The target was the U6 snRNA-associated Sm-like protein LSm1 from Brassicaceae.

Target sequence: MSWAAPDDIFFSTSLAAYLDKKLLVLLRDGRKLMGLLRSFDQFANAVIEEAYERVIVGDLYCDIPLGLYIIRGENVVLIGELDVEKEELPAQMVQVSEAEIKRAQKAEKEEMLLKGTMRKRMEFLDLD

Starting minibinder sequence: MTLKELVKKFEEKLKGKKLTLIEAMSALADFLLKNLSPGQVMKILAKKKGDEVELRAKDGKDEVKFKIKVDPEKGVEIEIEDN

The two are predicted to dock like this:
Amino acid sequence: MSWAAPDDIFFSTSLAAYLDKKLLVLLRDGRKLMGLLRSFDQFANAVIEEAYERVIVGDLYCDIPLGLYIIRGENVVLIGELDVEKEELPAQMVQVSEAEIKRAQKAEKEEMLLKGTMRKRMEFLDLD
Amino acid sequence: MTLKELVKKFEEKLKGKKLTLIEAMSALADFLLKNLSPGQVMKILAKKKGDEVELRAKDGKDEVKFKIKVDPEKGVEIEIEDN
Repeated sequence: MSWAAPDDIFFSTSLAAYLDKKLLVLLRDGRKLMGLLRSFDQFANAVIEEAYERVIVGDLYCDIPLGLYIIRGENVVLIGELDVEKEELPAQMVQVSEAEIKRAQKAEKEEMLLKGTMRKRMEFLDLD
Repeated sequence: MTLKELVKKFEEKLKGKKLTLIEAMSALADFLLKNLSPGQVMKILAKKKGDEVELRAKDGKDEVKFKIKVDPEKGVEIEIEDN
């Protein structure tokens, strides 16, 4: 038995207005995608064209091209139409390669895990 | 916790910080992922209008509308709409 959640209706009835527009999509795993909405279905599964993921680690960033990308509606937290021509990165941000940003992500996760073994309880109770 | 209460808590954490709009939206996502209850489903639609973003968030019957504006001098400003 499936619950037809209002969230499915909320997205699916709204996405028609976003067809052929450049979107920011925030996923439940924290990934941030951009691209052109080309199609969607009643479950808010969406096809994004010229998609890329923007990955940020500290002052480093990389826009990783994904091409034609299919998003499952269950993973979507936020969809927004953004004027990408007016989006600016802070001046201190340094563009790096995909390999470099992936290494930085891994290093950041490893650092968080090491700190987590000593501070895990406090971080869980502190929403900062 | 209601969506309005969640957005209010987010406002308290972010108001005045010097962020780009993308950074603010990313912070919103991170905040929501940390603060949603198990089984809570939330979907957000956002539309940028100039220097602000209008957001409509819905979780079942609960709904909140709010705006995020990024001002070069004042930093992040959030306005929560009633009803």

All structures and binding outcomes described here were computed with a model, not measured.

## Variant 1: Ser26Asp and Lys43Met

In the binder's second helix, Ser26 hydrogen-bonded to target Lys32. In its first strand, Lys43 lay against target Phe10 and Phe11 and hydrogen-bonded to the backbone of Gly73 and Val76. Combining Ser26Asp with Lys43Met left predicted affinity essentially unchanged, so the starting sequence remained the working design. In a shifted pose, Asp26 formed a salt bridge with target Lys32, and Met43 contacted target Phe11, Ala44 and Val76. The new charge pair may have offset the lost hydrogen bonds.

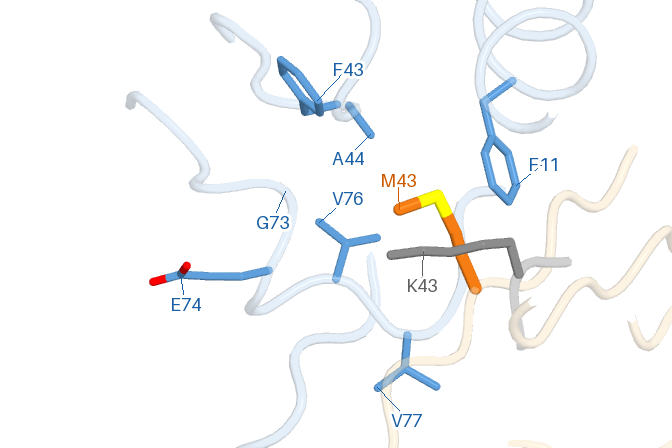
Lys43Met is shown with the old side chain in gray, the new one in orange, and target residues including Phe11, Ala44 and Val76 in blue. Throughout, dashed lines are the polar contacts of just the one model drawn; the text counts only contacts that most of the models share.

## Variant 2: Ala46Lys

Ala46Lys altered a first-strand binder residue whose backbone paired with target Ile79 and Glu81. The variant ranked lower than the working design, and the model could not place it with confidence. A long, charged side chain may have been hard to accommodate where the two strands met.

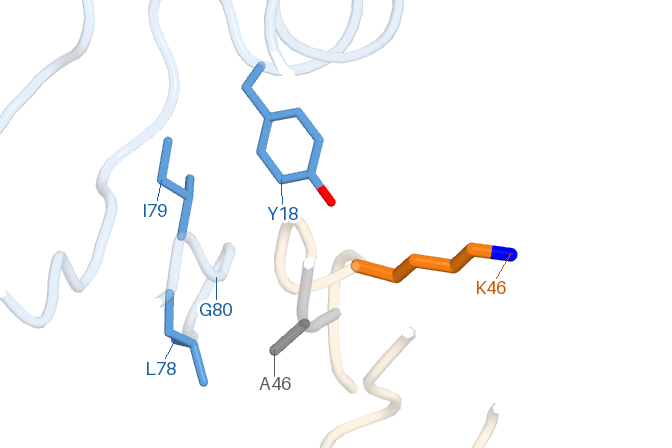
Ala46Lys is overlaid on the working design's pose near target Tyr18, Leu78, Ile79 and Gly80.

## Variant 3: Met42Pro

Met42, in the loop preceding the binder's first strand, only grazed target Val76 and Val77. With Met42Pro, predicted affinity rose sharply, and this variant became the working design. Pro42 itself made only marginal contact with target Val77. Elsewhere, binder Lys48 reached target Asp83, binder Asp59 no longer lay near the like-charged target Asp7, and binder Leu45 lost contact with target Phe10 and Ser14. Proline restricts the backbone and may have held the adjoining strand ready for pairing.

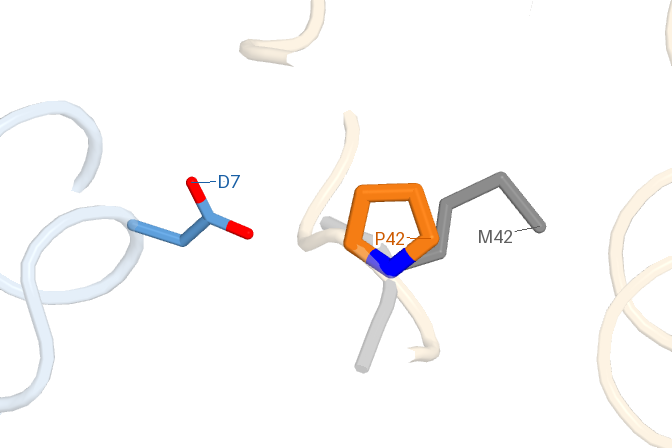
Met42Pro is shown with target Asp7.

## Variant 4: Ile44Ala

Ile44Ala shortened a first-strand binder side chain that rested on target Leu78 while its backbone paired with target Val77 and Ile79. The edit was predicted to destabilize the complex severely, and no reliable pose emerged. Alanine can form the same backbone hydrogen bonds, which suggested that hydrophobic packing was also needed here.

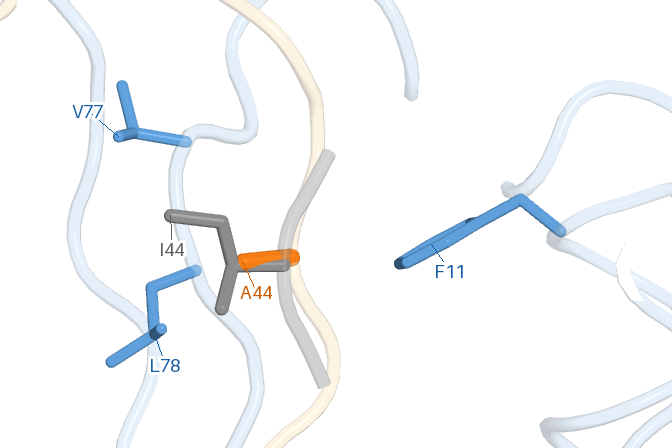
Ile44Ala is shown beside target Phe11, Val77 and Leu78.

## Variant 5: Lys43Met and Leu45Lys

Lys43Met and Leu45Lys were combined in the binder's first strand. Lys43 had formed a salt bridge with target Asp8 and contacted Phe11 and Gly73, while Leu45 lay against target Phe11 and Tyr18. By the model, the variant was far less likely to bind. Its placement was uncertain. Putting a charge against the aromatic patch was a plausible cause, although the loss of the Lys43 interactions could also have contributed.

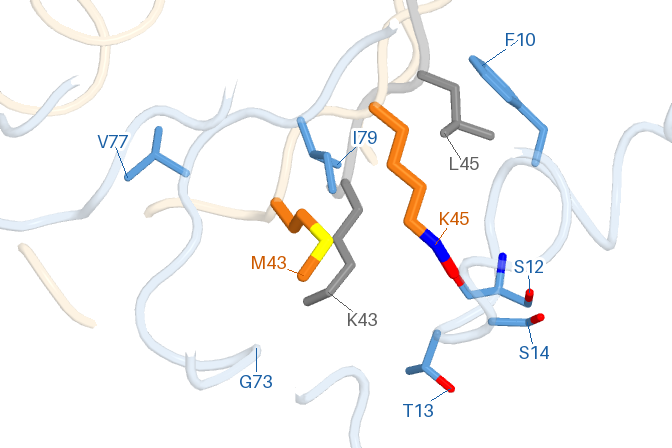
Lys43Met and Leu45Lys are shown with target residues including Phe10, Ser14, Gly73 and Ile79.

## Variant 6: Ala57Leu

Ala57, in the binder's second strand, had no consistent contact with the target. Predicted affinity fell with Ala57Leu. The leucine likewise found no steady partner. Binder Leu45 gained contact with target Ile79, but binder Ala46 lost a hydrogen bond to target Tyr18, and binder Lys58 left target Phe10. The added bulk may have acted indirectly by distorting the binder's sheet.

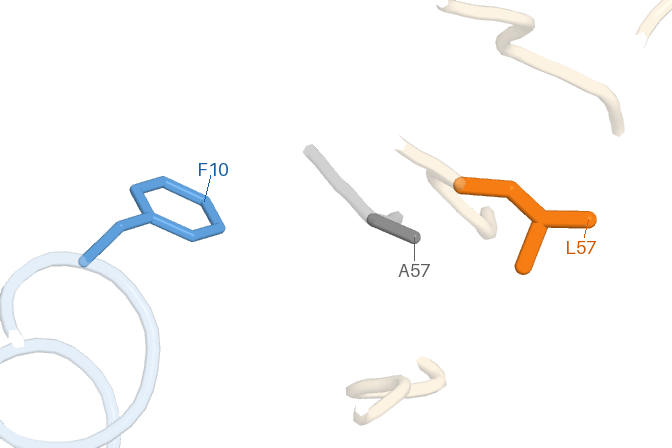
Ala57Leu is shown with target Phe10.

## Variant 7: Lys47Leu

Lys47Leu removed a positive charge from the binder's first strand, at a site that only brushed target Tyr18 and Glu81. The variant ranked far lower and had no dependable pose. Such light contacts did not explain so large an effect, though a lost attraction to target Glu81 may have played a part.

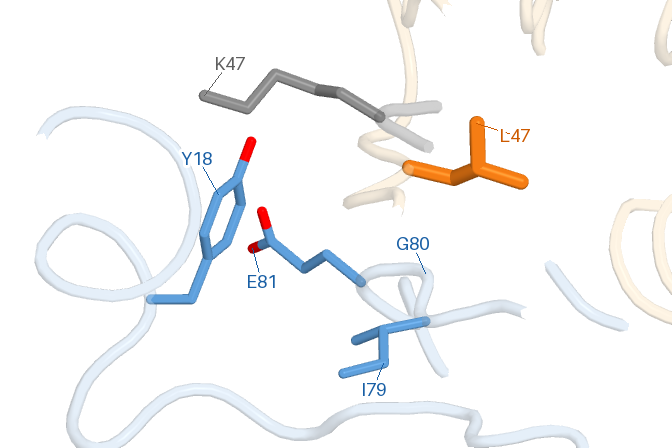
Lys47Leu is shown near target Tyr18, Ile79, Gly80 and Glu81.

## Variant 8: Leu55Arg

Leu55, in the binder's second strand, made only glancing contact with target Leu78. Leu55Arg was predicted to destabilize the complex greatly, and the model settled on no clear arrangement. The leucine probably supported the binder's hydrophobic core behind the interface, where a charged group would be costly to bury.

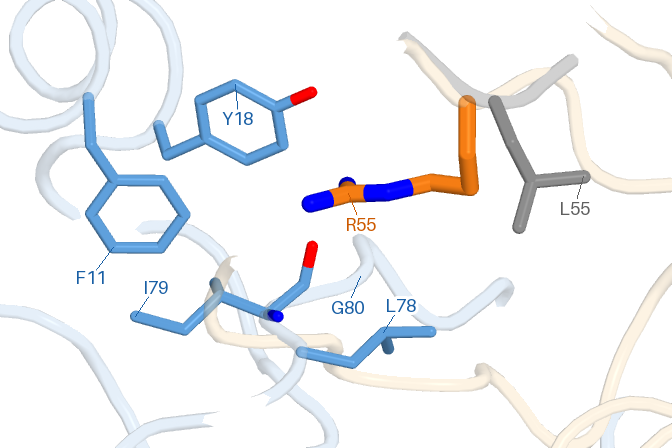
Leu55Arg is overlaid on the working design's pose with target residues including Leu78 and Ile79.

## Variant 9: Met25Phe and Ser26Asp

Met25Phe and Ser26Asp changed the binder's second helix, where Met25 touched target Leu24 and Leu78, and Ser26 touched target Lys32. Together they lowered predicted affinity. Phe25 met target Leu24 and Leu82, and Asp26 again formed a salt bridge with target Lys32, but the pose shifted and binder Leu33 lost contact with target Arg28 and Val77. The bulky ring may have displaced the helix, although neither edit was tested alone.

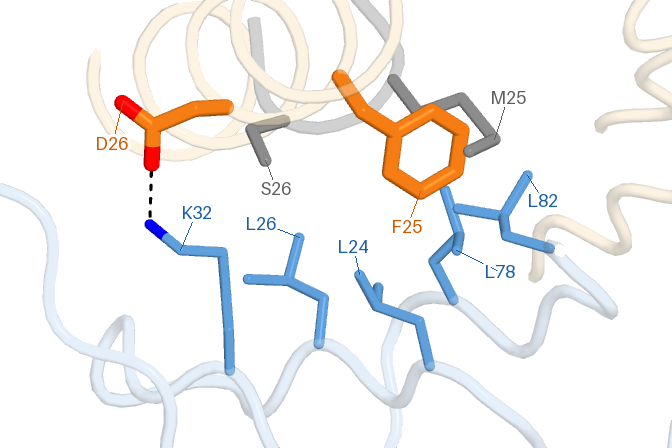
Met25Phe and Ser26Asp are shown with target Leu24, Leu26, Lys32, Leu78 and Leu82.

## Variant 10: Ile44Tyr

Ile44Tyr introduced an aromatic ring where the binder's first strand lay over target Leu78 and paired with Val77 and Ile79. Predicted affinity fell steeply, and the binder could not be positioned reliably. Taken with the alanine result, this suggested a closely fitted site for which tyrosine was too large or too polar.

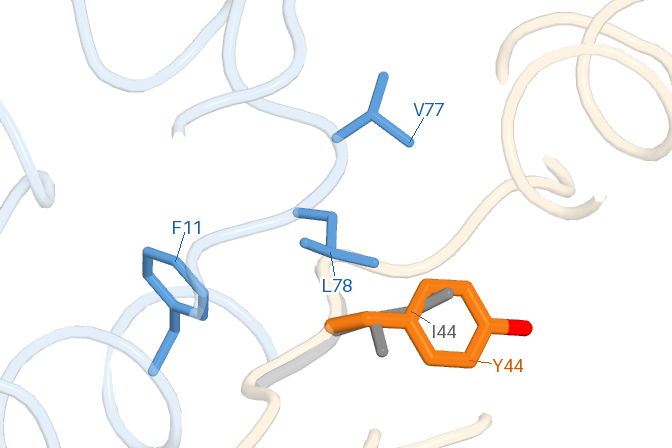
Ile44Tyr is shown beside target Phe11, Val77 and Leu78.

## Variant 11: Glu63Trp

Glu63, in the binder's third strand, rested against target Phe10. The Glu63Trp variant ranked about level with the working design and was not retained. Tryptophan touched the same phenylalanine and found no further partner, as might be expected at a tolerant, peripheral site.

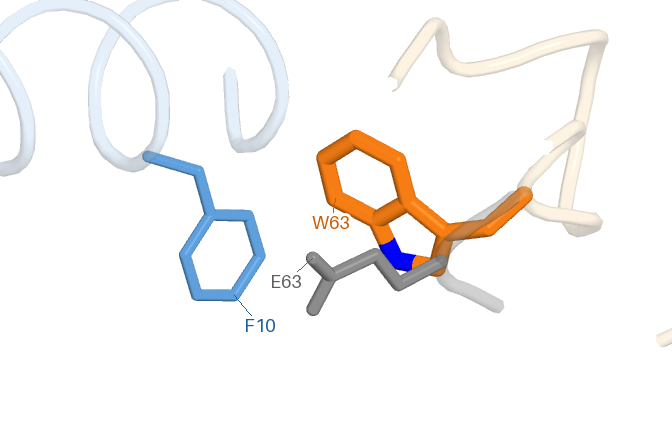
Glu63Trp is shown beside target Phe10.

## Variant 12: Ile44Val and Leu55Gln

Ile44Val and Leu55Gln altered two binder residues near target Leu78, the first packed against it and the second scarcely reaching it. The model judged binding much less likely and gave no trustworthy pose. Trimming one side chain and making the other polar may have loosened a shared hydrophobic cluster, but their effects could not be separated.

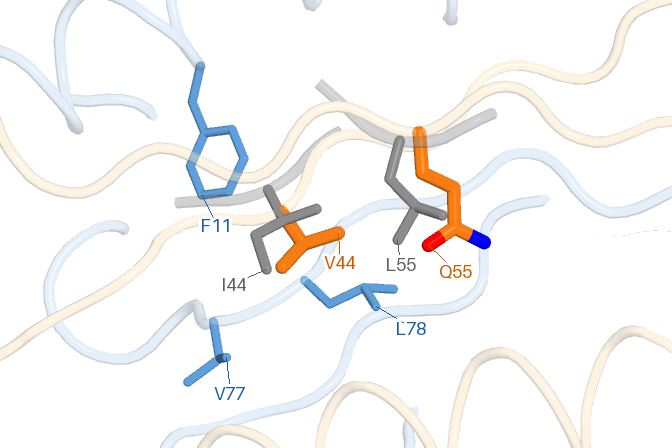
Ile44Val and Leu55Gln are shown with target Phe11, Val77 and Leu78.

## Variant 13: Ser26Thr

Ser26Thr added a methyl group to the binder helix residue that lay against target Lys32. It was predicted to stabilize the complex substantially and entered the working design. Thr26 kept the same partner. Binder Val41 gained contact with target Arg28, and binder Lys43 and Leu45 with target Phe10, while binder Met25 eased away from target Leu78. The branched side chain may have improved the overall fit, though its own contacts did not account for the size of the gain.

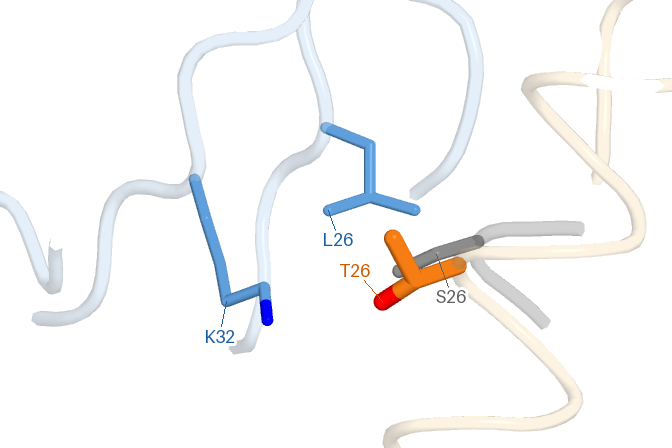
Ser26Thr is shown with target Leu26 and Lys32.

## Variant 14: Ile22Glu and Met25Leu

Ile22Glu and Met25Leu were paired in the binder's second helix. Ile22 had contacted target Leu24 and Leu82, whereas Met25 now only skimmed target Leu24, Leu26 and Leu78. The variant ranked higher and became the working design.

In a shifted pose, Glu22 formed salt bridges with target Lys32 and Arg54 and touched Met34, while Leu25 settled against target Leu24 and Leu78. Binder Thr26 gained a hydrogen bond to target Lys32, although binder Lys43 lost its salt bridge with target Asp8. Charge pairing and closer hydrophobic packing could each have helped, so neither edit could be credited alone.

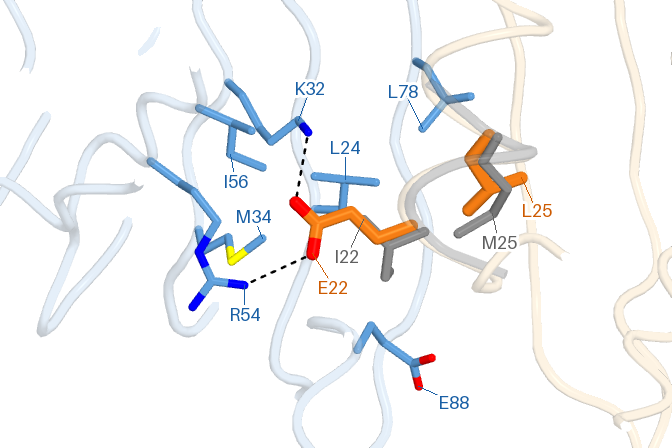
Ile22Glu and Met25Leu are shown with target residues including Leu24, Lys32, Met34, Arg54 and Leu78.

## Variant 15: Thr26Ser and Leu45Lys

Binder Thr26 hydrogen-bonded to target Lys32, and binder Leu45 sat among target Phe10, Phe11, Ser14, Tyr18 and Ile79. With Thr26Ser and Leu45Lys, predicted affinity dropped sharply, and the pose was unresolved. Both edits probably contributed: one reversed a favorable change, and the other again put a charge into a largely nonpolar patch.

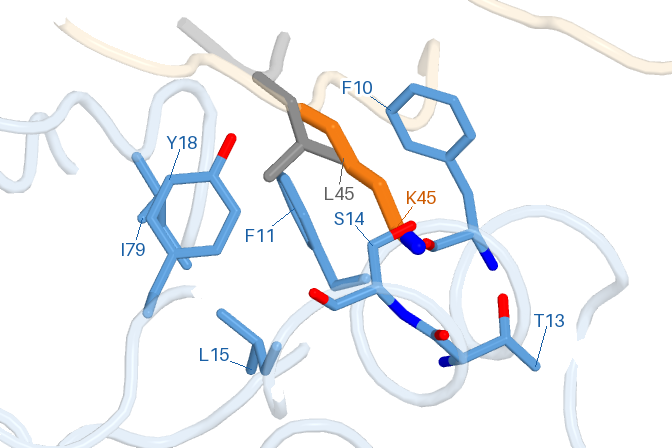
Leu45Lys is overlaid on the working design's pose among target residues including Phe10, Phe11, Tyr18 and Ile79.

## Variant 16: Pro42Gly

Pro42Gly replaced the binder loop residue that lay just within reach of target Val76 and Val77. The variant ranked far below the working design, with no well-defined placement. Glycine allows great backbone freedom, so proline's advantage over both glycine and methionine pointed to loop rigidity as the useful property.

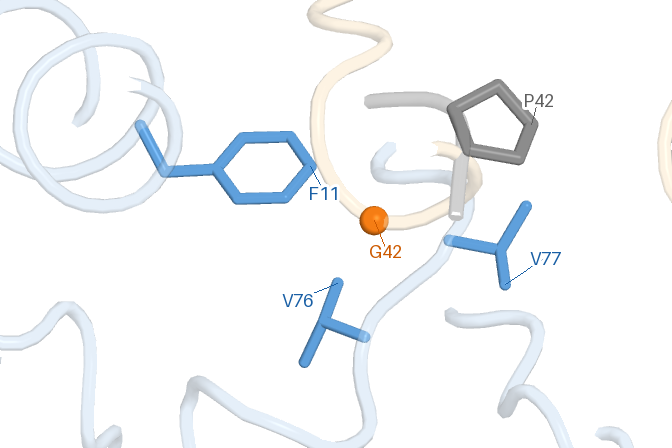
Pro42Gly is overlaid on the working design's pose near target Phe11, Val76 and Val77.

## Variant 17: Lys48Ile

Lys48, in the binder's first strand, lay against target Glu81 and made a backbone hydrogen bond to it. Lys48Ile was predicted to destabilize the complex strongly. Ile48 touched target Glu81 and Leu82 but lacked that bond, and contacts rearranged elsewhere, with binder Glu22 leaving target Met34. The missing bond and the loss of a positive charge near acidic target residues may both have mattered.

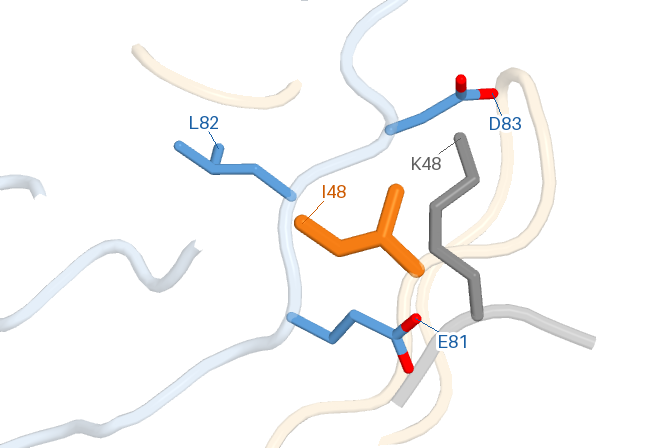
Lys48Ile is shown with target Glu81, Leu82 and Asp83.

## Variant 18: Arg56Asn

Arg56Asn shortened a second-strand binder residue that leaned on target Phe10 and hydrogen-bonded to Ser14. By the model, this variant was less likely to bind. Asn56 retained the phenylalanine contact but not the hydrogen bond, probably because it lacked arginine's reach.

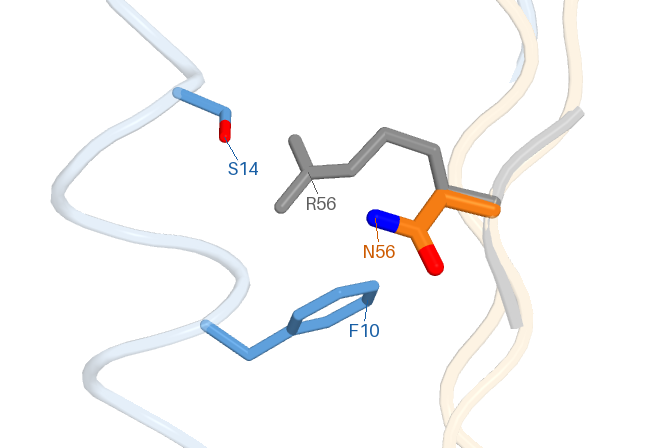
Arg56Asn is shown with target Phe10 and Ser14.

## Final design and interface preferences

Variant 14 was the best overall and ranked far higher than the starting design. It carried Ile22Glu, Met25Leu, Ser26Thr and Met42Pro.

Final sequence: MTLKELVKKFEEKLKGKKLTLEEALTALADFLLKNLSPGQVPKILAKKKGDEVELRAKDGKDEVKFKIKVDPEKGVEIEIEDN

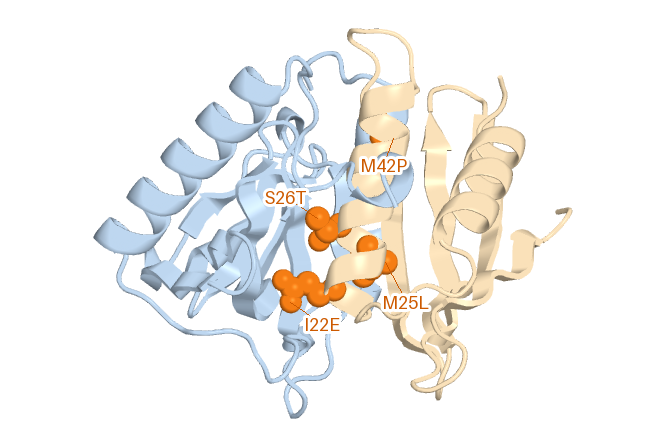
The final complex is shown with the target in pale blue, the binder in pale orange, and side chains that differ from the start as orange spheres.

The predictions favored a binder strand that paired, through the backbones of Ile44 and Ala46, with target Val77, Ile79 and Glu81, and that was preceded by a rigid Pro42. Along this strand they preferred isoleucine at 44 over target Leu78, a small residue at 46 and, judging from paired edits, a hydrophobic one at 45 against the target's aromatic patch. Lysines were favored at binder positions 47 and 48 near target Glu81, with which Lys47 formed a salt bridge in the final model. In the binder's second strand, the preferences were a nonpolar Leu55, a small Ala57 and a long hydrogen-bond donor at 56 reaching target Ser14.

On the binder's second helix, the predictions favored threonine at 26 beside target Lys32. They also favored the combination of an acidic residue at 22, facing target Lys32 and Arg54, with leucine at 25 against target Leu24 and Leu78. Binder position 63 tolerated tryptophan without predicted benefit.

The binder changes to avoid, by the model, were flexibility at 42, a much smaller or larger side chain at 44, positive charge at 46 or 55, hydrophobic replacements at 47 or 48, shortening at 56 and added bulk at 57. Lysine at 45 and phenylalanine at 25 also appeared unfavorable, though each was tested only alongside another edit.